Engineer: The target is a glycosyltransferase from Stenotrophomonas.

Target sequence: MIQIFASVGTQAPFPRLIDYVSQWLSVNSEAVGYAQSGPSSTAPSFGGAAMISMPEFSRRISECDVLVTHAGMGNIIRALEEGVPAVIIPRQHRLGEHVNDHQVDTAAEFSMVPGIFVCSSADEFEVAMRKALAHDRGPAKAGSLEKEKLLQSIRDFLSAG

Starting minibinder: PSEELVREVLEIARRRLKAIMKIPGLSRVDERIAIYYVLKGLADKYGVDYDFLDSQEDDLIYN

This is the structural model for those sequences.
Amino acid sequence: MIQIFASVGTQAPFPRLIDYVSQWLSVNSEAVGYAQSGPSSTAPSFGGAAMISMPEFSRRISECDVLVTHAGMGNIIRALEEGVPAVIIPRQHRLGEHVNDHQVDTAAEFSMVPGIFVCSSADEFEVAMRKALAHDRGPAKAGSLEKEKLLQSIRDFLSAG
Amino acid sequence: PSEELVREVLEIARRRLKAIMKIPGLSRVDERIAIYYVLKGLADKYGVDYDFLDSQEDDLIYN
Repeated sequence: MIQIFASVGTQAPFPRLIDYVSQWLSVNSEAVGYAQSGPSSTAPSFGGAAMISMPEFSRRISECDVLVTHAGMGNIIRALEEGVPAVIIPRQHRLGEHVNDHQVDTAAEFSMVPGIFVCSSADEFEVAMRKALAHDRGPAKAGSLEKEKLLQSIRDFLSAG
Repeated sequence: PSEELVREVLEIARRRLKAIMKIPGLSRVDERIAIYYVLKGLADKYGVDYDFLDSQEDDLIYN
């Protein structure tokens, strides 16, 4: 079974993301999903919880075939560290999903990163899922090592300044 | 965490995020990564929720 993990962060529900996943699962019978659906959310019909523990989050992201996520940096970085393909659905201000379009900007900035697949509609979600499932997973430790070198350079700059 | 602690963490975050925004030649991806690790480090150190700090990012940078 294809394992889909969806996560929307801890600050607000994200019904549009949950609906995209639910609709996709309804026509992809070889897949199962689980969603961390956010505070004050209704439990997803396909399975999930509003909030989950950090150990459970870590286990689910390491075991899933695709992460479906809002454009929060926490989830994006975890996907990159684990080498898990991520389908990113940014929250949009015009839909009442966020106070501004910060997530739209974040998604755009990461759109060319290997393993990241951005979508903003149900039709784009189907395409993004197909691309994510076809994506070869990279080695997680190699990504983490590269990020540590970047972080050290930034820490050195901030300390000198 | 108490409201007082959260306010203090937000002020530390504000100073550090504003410093990141001044780093010359930093790509947008690297800028986002730097911001993430600053906020994650503060979240872990002080027991504040990372997603909460992330939600405050625009206010921390621009206000």

Every structure and binding effect here is computed by a prediction model, not measured.

The first round makes I33→L, Y36→F and D54→Q in the binder. I33 rests on the target's L150, Y36 lies against M73, G74 and I77, and D54 grazes G72 and M73. What happens?

Analyst: The set is predicted to be harmful. L33 adds the target's I77 and F110, and F36 keeps the tyrosine's partners, but binder Y37 and D49 lose hydrogen bonds to E81 and T10. Those losses may outweigh the extra packing.

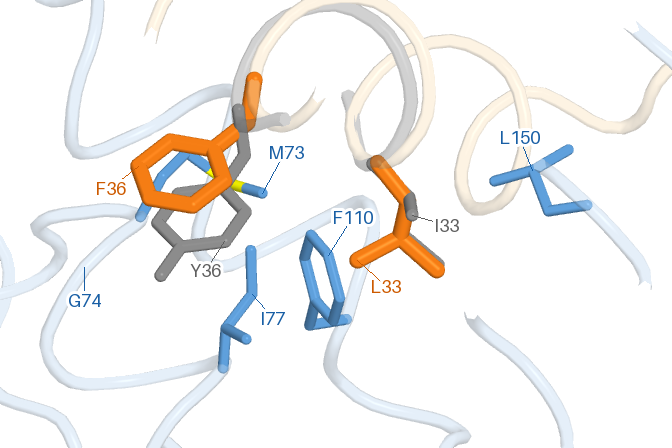
Binder I33→L and Y36→F near target M73, I77, F110 and L150, with old side chains gray, new ones orange and target residues blue. Throughout, dashed lines are the polar contacts of just the one model drawn; some don't hold up in repeat predictions, and the text doesn't count them.

Engineer: From the starting design again, what about P24→T, Y36→W and D58→E? P24 touches the target's F157, Y36 covers M73, G74 and I77, and D58 hydrogen-bonds to N100 and H102.

Analyst: They are predicted to be very harmful, and the binder has no reliable placement. Tryptophan may be too bulky against the target's G74, though the substitutions can't be separated.

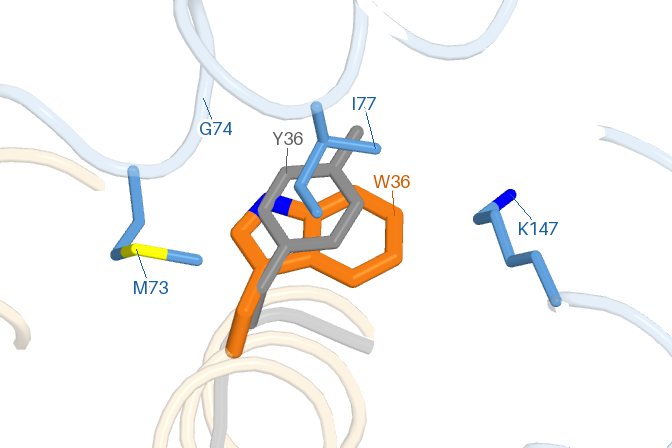
Binder Y36→W near target M73, G74, I77 and K147.

Engineer: And R28→K, D49→N and E57→F? R28 forms a salt bridge with the target's E109, D49 hydrogen-bonds to T10 and Q11, and E57 leans on H102.

Analyst: This round is predicted to be harmful. F57 still meets the target's H102, but K28 finds no lasting partner and N49 only brushes Q11. Losing the salt bridge and hydrogen bonds is a plausible cause.

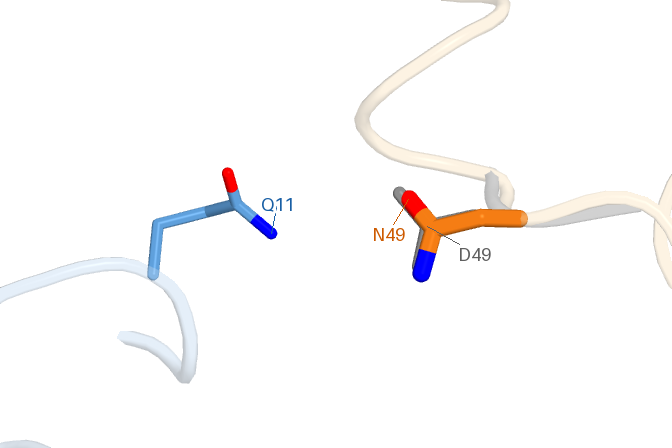
Binder D49→N near target Q11, with the old binder overlaid on the new pose.

Engineer: Take R32→A, Y37→F and Y50→M. R32 touches the target's M73 and F110, hydrogen-bonds to H102 and pairs with E109. Y37 bonds to E81 and touches L151, while Y50 sits on G74.

Analyst: The combination is predicted to be severely harmful, leaving the docking uncertain. Alanine lacks arginine's reach and charge, and phenylalanine lacks the hydroxyl, so several anchors probably go at once.

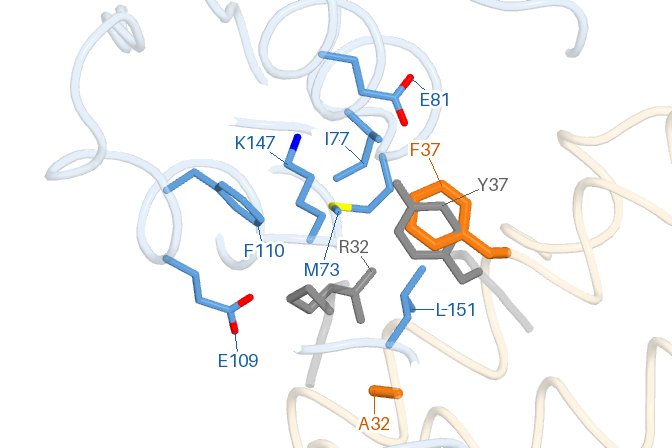
Binder R32→A and Y37→F, overlaid on the earlier design's pose, near target M73, E81, E109 and F110.

Engineer: What of R16→Y, D51→E and D54→A? R16 has no stable partner, D51 hydrogen-bonds to the target's T10 and touches Q11, and D54 skims G72 and M73.

Analyst: Together they are predicted to be helpful, making this the best design so far. The binder shifts, and Y16 settles on the target's I154 and L158. E51 keeps only Q11, and A54 makes no consistent contact. Covering that hydrophobic helix with a ring may compensate for the lost T10 bonds.

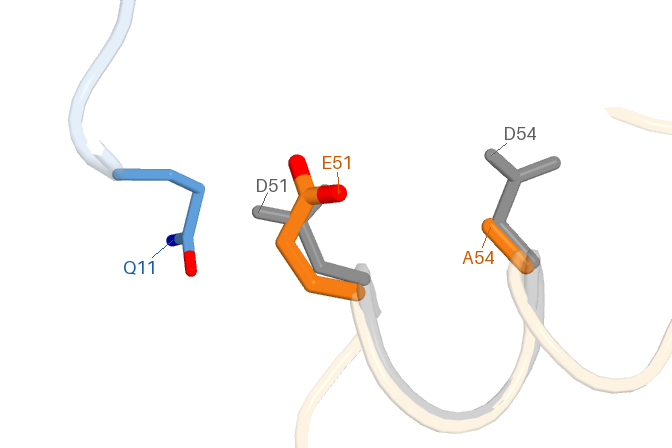
Binder D51→E and D54→A near target Q11, with the old binder overlaid on the new pose.

Engineer: Building on that, what do I20→N, Y37→F and E51→K do? I20 contacts the target's I154, Y37 touches I77 and K147 and bonds to E81, and E51 meets Q11.

Analyst: Their effect is predicted to be harmful. In a shifted pose, N20 only grazes the target's L150, K51 stays on Q11, and F37 touches I77 and L151 without bonding to E81. That missing bond and a polar residue facing a greasy surface could both contribute.

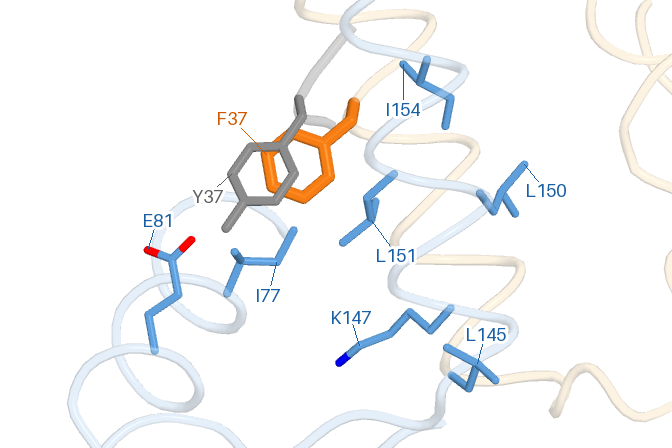
Binder Y37→F near target I77, E81, K147 and L151.

Engineer: How about A19→F, I23→W and Y37→N? A19 lies on the target's F157 and L158, I23 on I154 and F157, and Y37 reaches I77, K147 and E81.

Analyst: These are predicted to be harmful. F19 moves to the target's L150, W23 bonds to E146 and rests on K149 and L150, and N37 touches only L151. The larger rings may displace the binder, which also loses its bonds from position 37 to E81 and from R32 to H102.

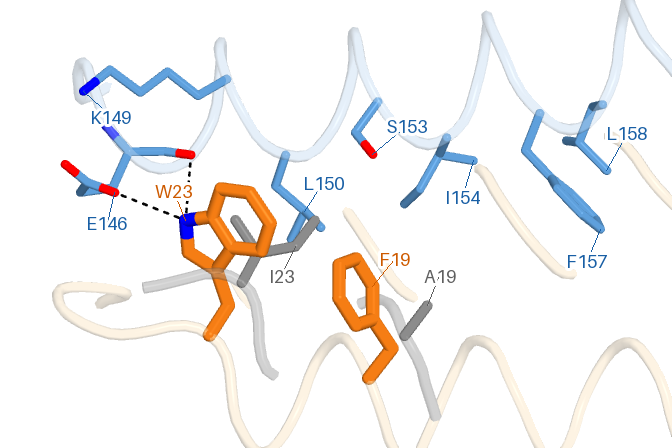
Binder I23→W and A19→F near target E146, K149, L150 and F157.

Engineer: Consider Y16→M, I33→V and A34→R. Y16 covers the target's I154 and L158, I33 touches I77, F110 and L150, and A34 also meets L150.

Analyst: The change is predicted to be harmful. M16 contacts the target's I154 and F157, and R34 keeps L150, but the shorter V33 no longer reaches it. Binder K22 and I23 also leave F157, so thinner hydrophobic packing may be responsible.

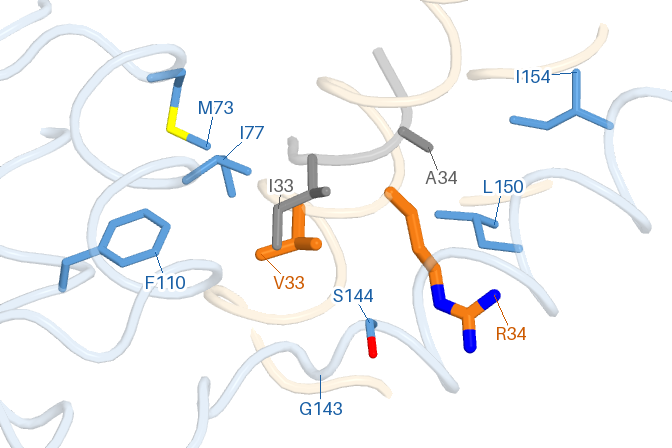
Binder I33→V and A34→R near target I77, F110 and L150.

Engineer: What follows from R32→M, Y36→I and E51→D? R32 engages the target's M73, H102, E109 and F110, Y36 spans M73, G74 and I77, and E51 touches Q11.

Analyst: That is predicted to be strongly harmful, with no trustworthy binding arrangement. Methionine can't form a salt bridge, and branched isoleucine may fit poorly where a flat ring lay.

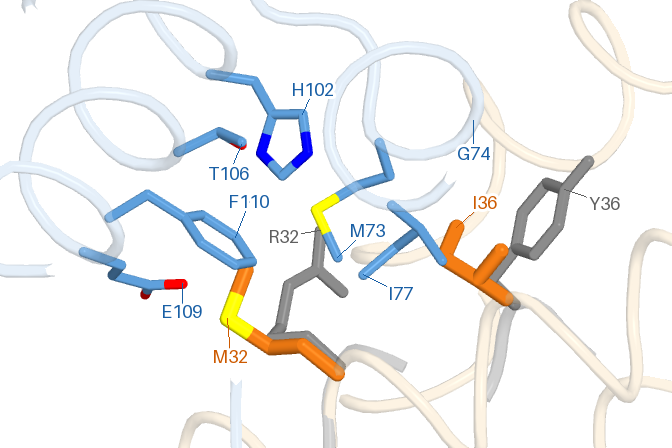
Binder R32→M and Y36→I near target M73, G74, H102 and E109.

Engineer: And A19→R, V29→R and E51→D? A19 sits against the target's F157 and L158, V29 against F110 and V113, and E51 against Q11.

Analyst: This set is predicted to be helpful and becomes the best design so far. The pose shifts, with R19 on the target's F157. R29 keeps F110 and V113 and adds a hydrogen bond to E109's backbone, as arginine's long stem can pack while its tip bonds. Binder D51 bonds to T10 again, and D49 to T10 and Q11. The added bonds probably contribute, and D51's presence here suggests the previous round's trouble came from binder positions 32 or 36.

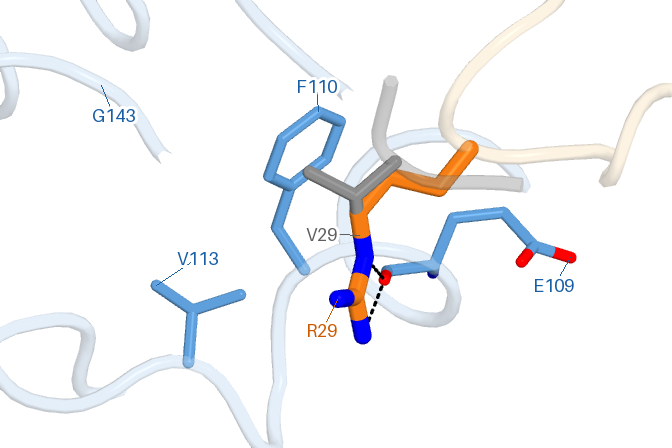
Binder V29→R near target E109, F110 and V113.

Engineer: On that new base, what about Y36→F, Y37→W and Y50→F? Y36 lies on the target's M73, G74 and I77, Y37 bonds to E81 and touches L151, and Y50 covers G74.

Analyst: Although all remain aromatic, the swap is predicted to be very harmful, and no dependable pose emerges. The hydroxyls or the exact ring shapes may matter.

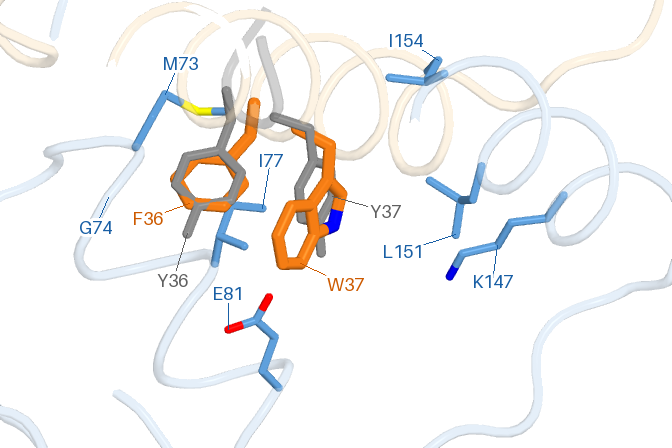
Binder Y37→W and Y36→F near target M73, G74, I77 and E81.

Engineer: Next come R32→N, V38→S and D58→Y. R32 lies across the target's M73, D105, T106 and E109, V38 brushes I154 and L158, and D58 bonds to N100 and H102. How do they fare?

Analyst: They are predicted to be highly harmful. N32 retains only the target's M73, neither S38 nor Y58 holds a contact, and binder E57 leaves H102. Asparagine seems too short to span the site, and tyrosine doesn't reproduce the carboxylate's bonds.

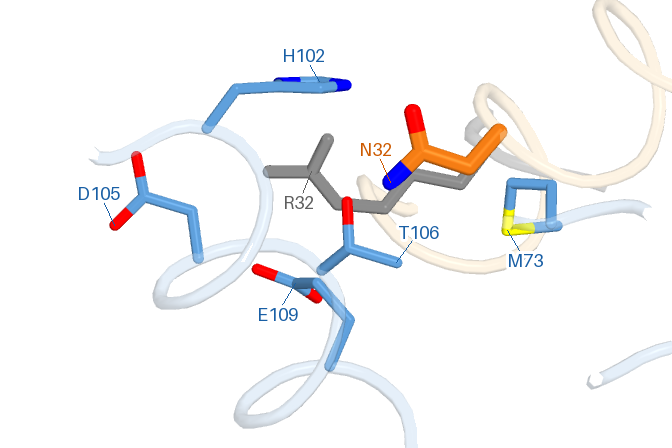
Binder R32→N near target M73, D105, T106 and E109.

Engineer: What about Y16→R, R28→K and D30→Q? Y16 now rests on the target's F157, R28 on E109 and D30 on L150.

Analyst: The result is predicted to be markedly harmful. K28 and Q30 keep their partners, but R16 has none, and binder R32 and D58 lose packing on T106 and H102. The missing ring is a reasonable suspect, though the contacts hardly explain so large a drop.

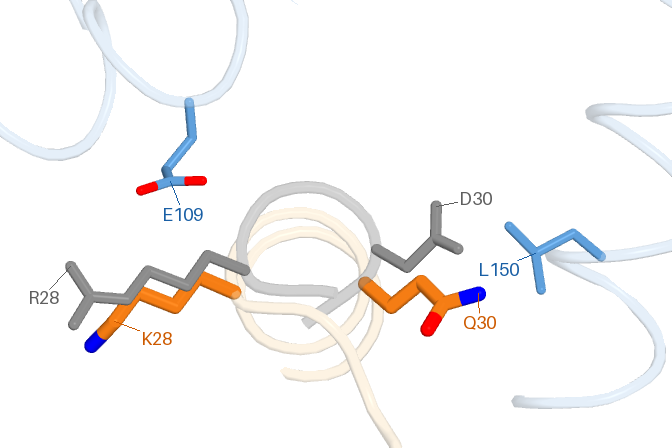
Binder D30→Q and R28→K near target L150 and E109.

Engineer: And I33→L, A34→M and F52→A? I33 contacts the target's F110 and L150, A34 meets I154, and F52 just skims Q11.

Analyst: This round is predicted to be harmful. L33 trades the target's L150 for I77, M34 adds L150, and A52 still grazes Q11. The contacts offer no clear explanation.

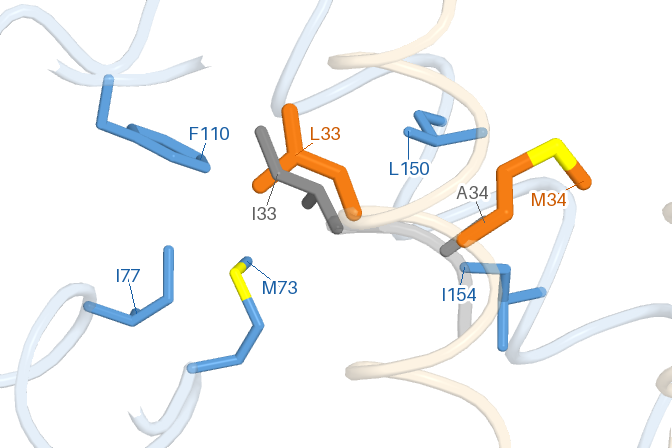
Binder I33→L and A34→M near target I77, F110, L150 and I154.

Engineer: Take Y16→I, D51→I and D58→L. Y16 touches the target's F157, D51 bonds to T10's backbone and side chain, and D58 bonds to N100 and H102.

Analyst: These are predicted to be severely harmful, and the binder's position becomes uncertain. Hydrocarbon side chains can't accept hydrogen bonds, so they probably suit those polar target sites poorly.

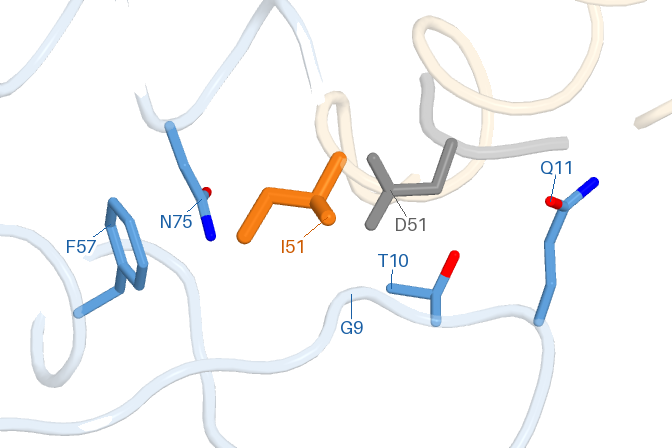
Binder D51→I near target G9, T10 and Q11.

Engineer: What do R29→F, E57→D and D58→E give? R29 bonds to the target's E109 backbone and touches F110 and V113, E57 leans on H102, and D58 bonds to N100 and H102.

Analyst: The outcome is predicted to be very harmful. F29 keeps the packing without the bond, D57 loses the target's H102, and E58 bonds to H98, N100 and H102. Elsewhere, binder R19 leaves F157 and R28 leaves E109, while Y16 gains bonds to S153 and R32 a salt bridge to E109. The losses may matter more, but this mixed picture doesn't explain the size of the effect.

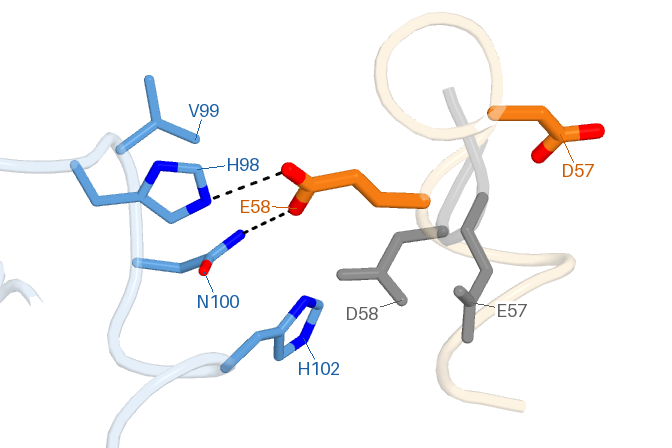
Binder D58→E and E57→D near target H98, N100 and H102.

Engineer: Which design is best overall?

Analyst: The one from the tenth round, carrying R16→Y, A19→R, V29→R and D54→A, with D51 restored. It is predicted to bind far better than the start, and its modelled interface is confident.

Final sequence: PSEELVREVLEIARRYLKRIMKIPGLSRRDERIAIYYVLKGLADKYGVDYDFLASQEDDLIYN

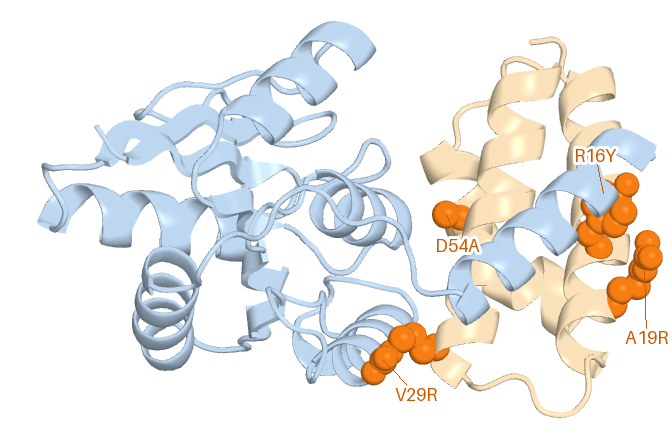
The whole final complex, with the target pale blue, the binder pale orange and side chains that differ from the start as orange spheres.

Engineer: So what does this target want from a binder?

Analyst: No substitution appears alone, so each preference is an inference. The predictions favor a central binder helix with R32 across the target's M73, D105, T106 and E109, Y36 over M73, G74 and I77, and Y37 bonding to E81. Binder I33, A34 and L42 supply hydrophobic contact with the target's F110, L150, I154 and L158, and Y50 covers G74.

At the edges, they favor binder Y16 and R19 on the target's F157, and arginines at 28 and 29 by E109. They also favor binder carboxylates, with D49 and D51 at the target's T10 and Q11, E57 at H102, and D58 at N100 and H102, although glutamate is tolerated at 51.

They disfavor shortening binder R32, putting hydrophobic residues in place of those acids, and replacing Y16, Y36, Y37 or D58. Even close substitutes at 36, 37 and 58 appear only in designs predicted to bind less well.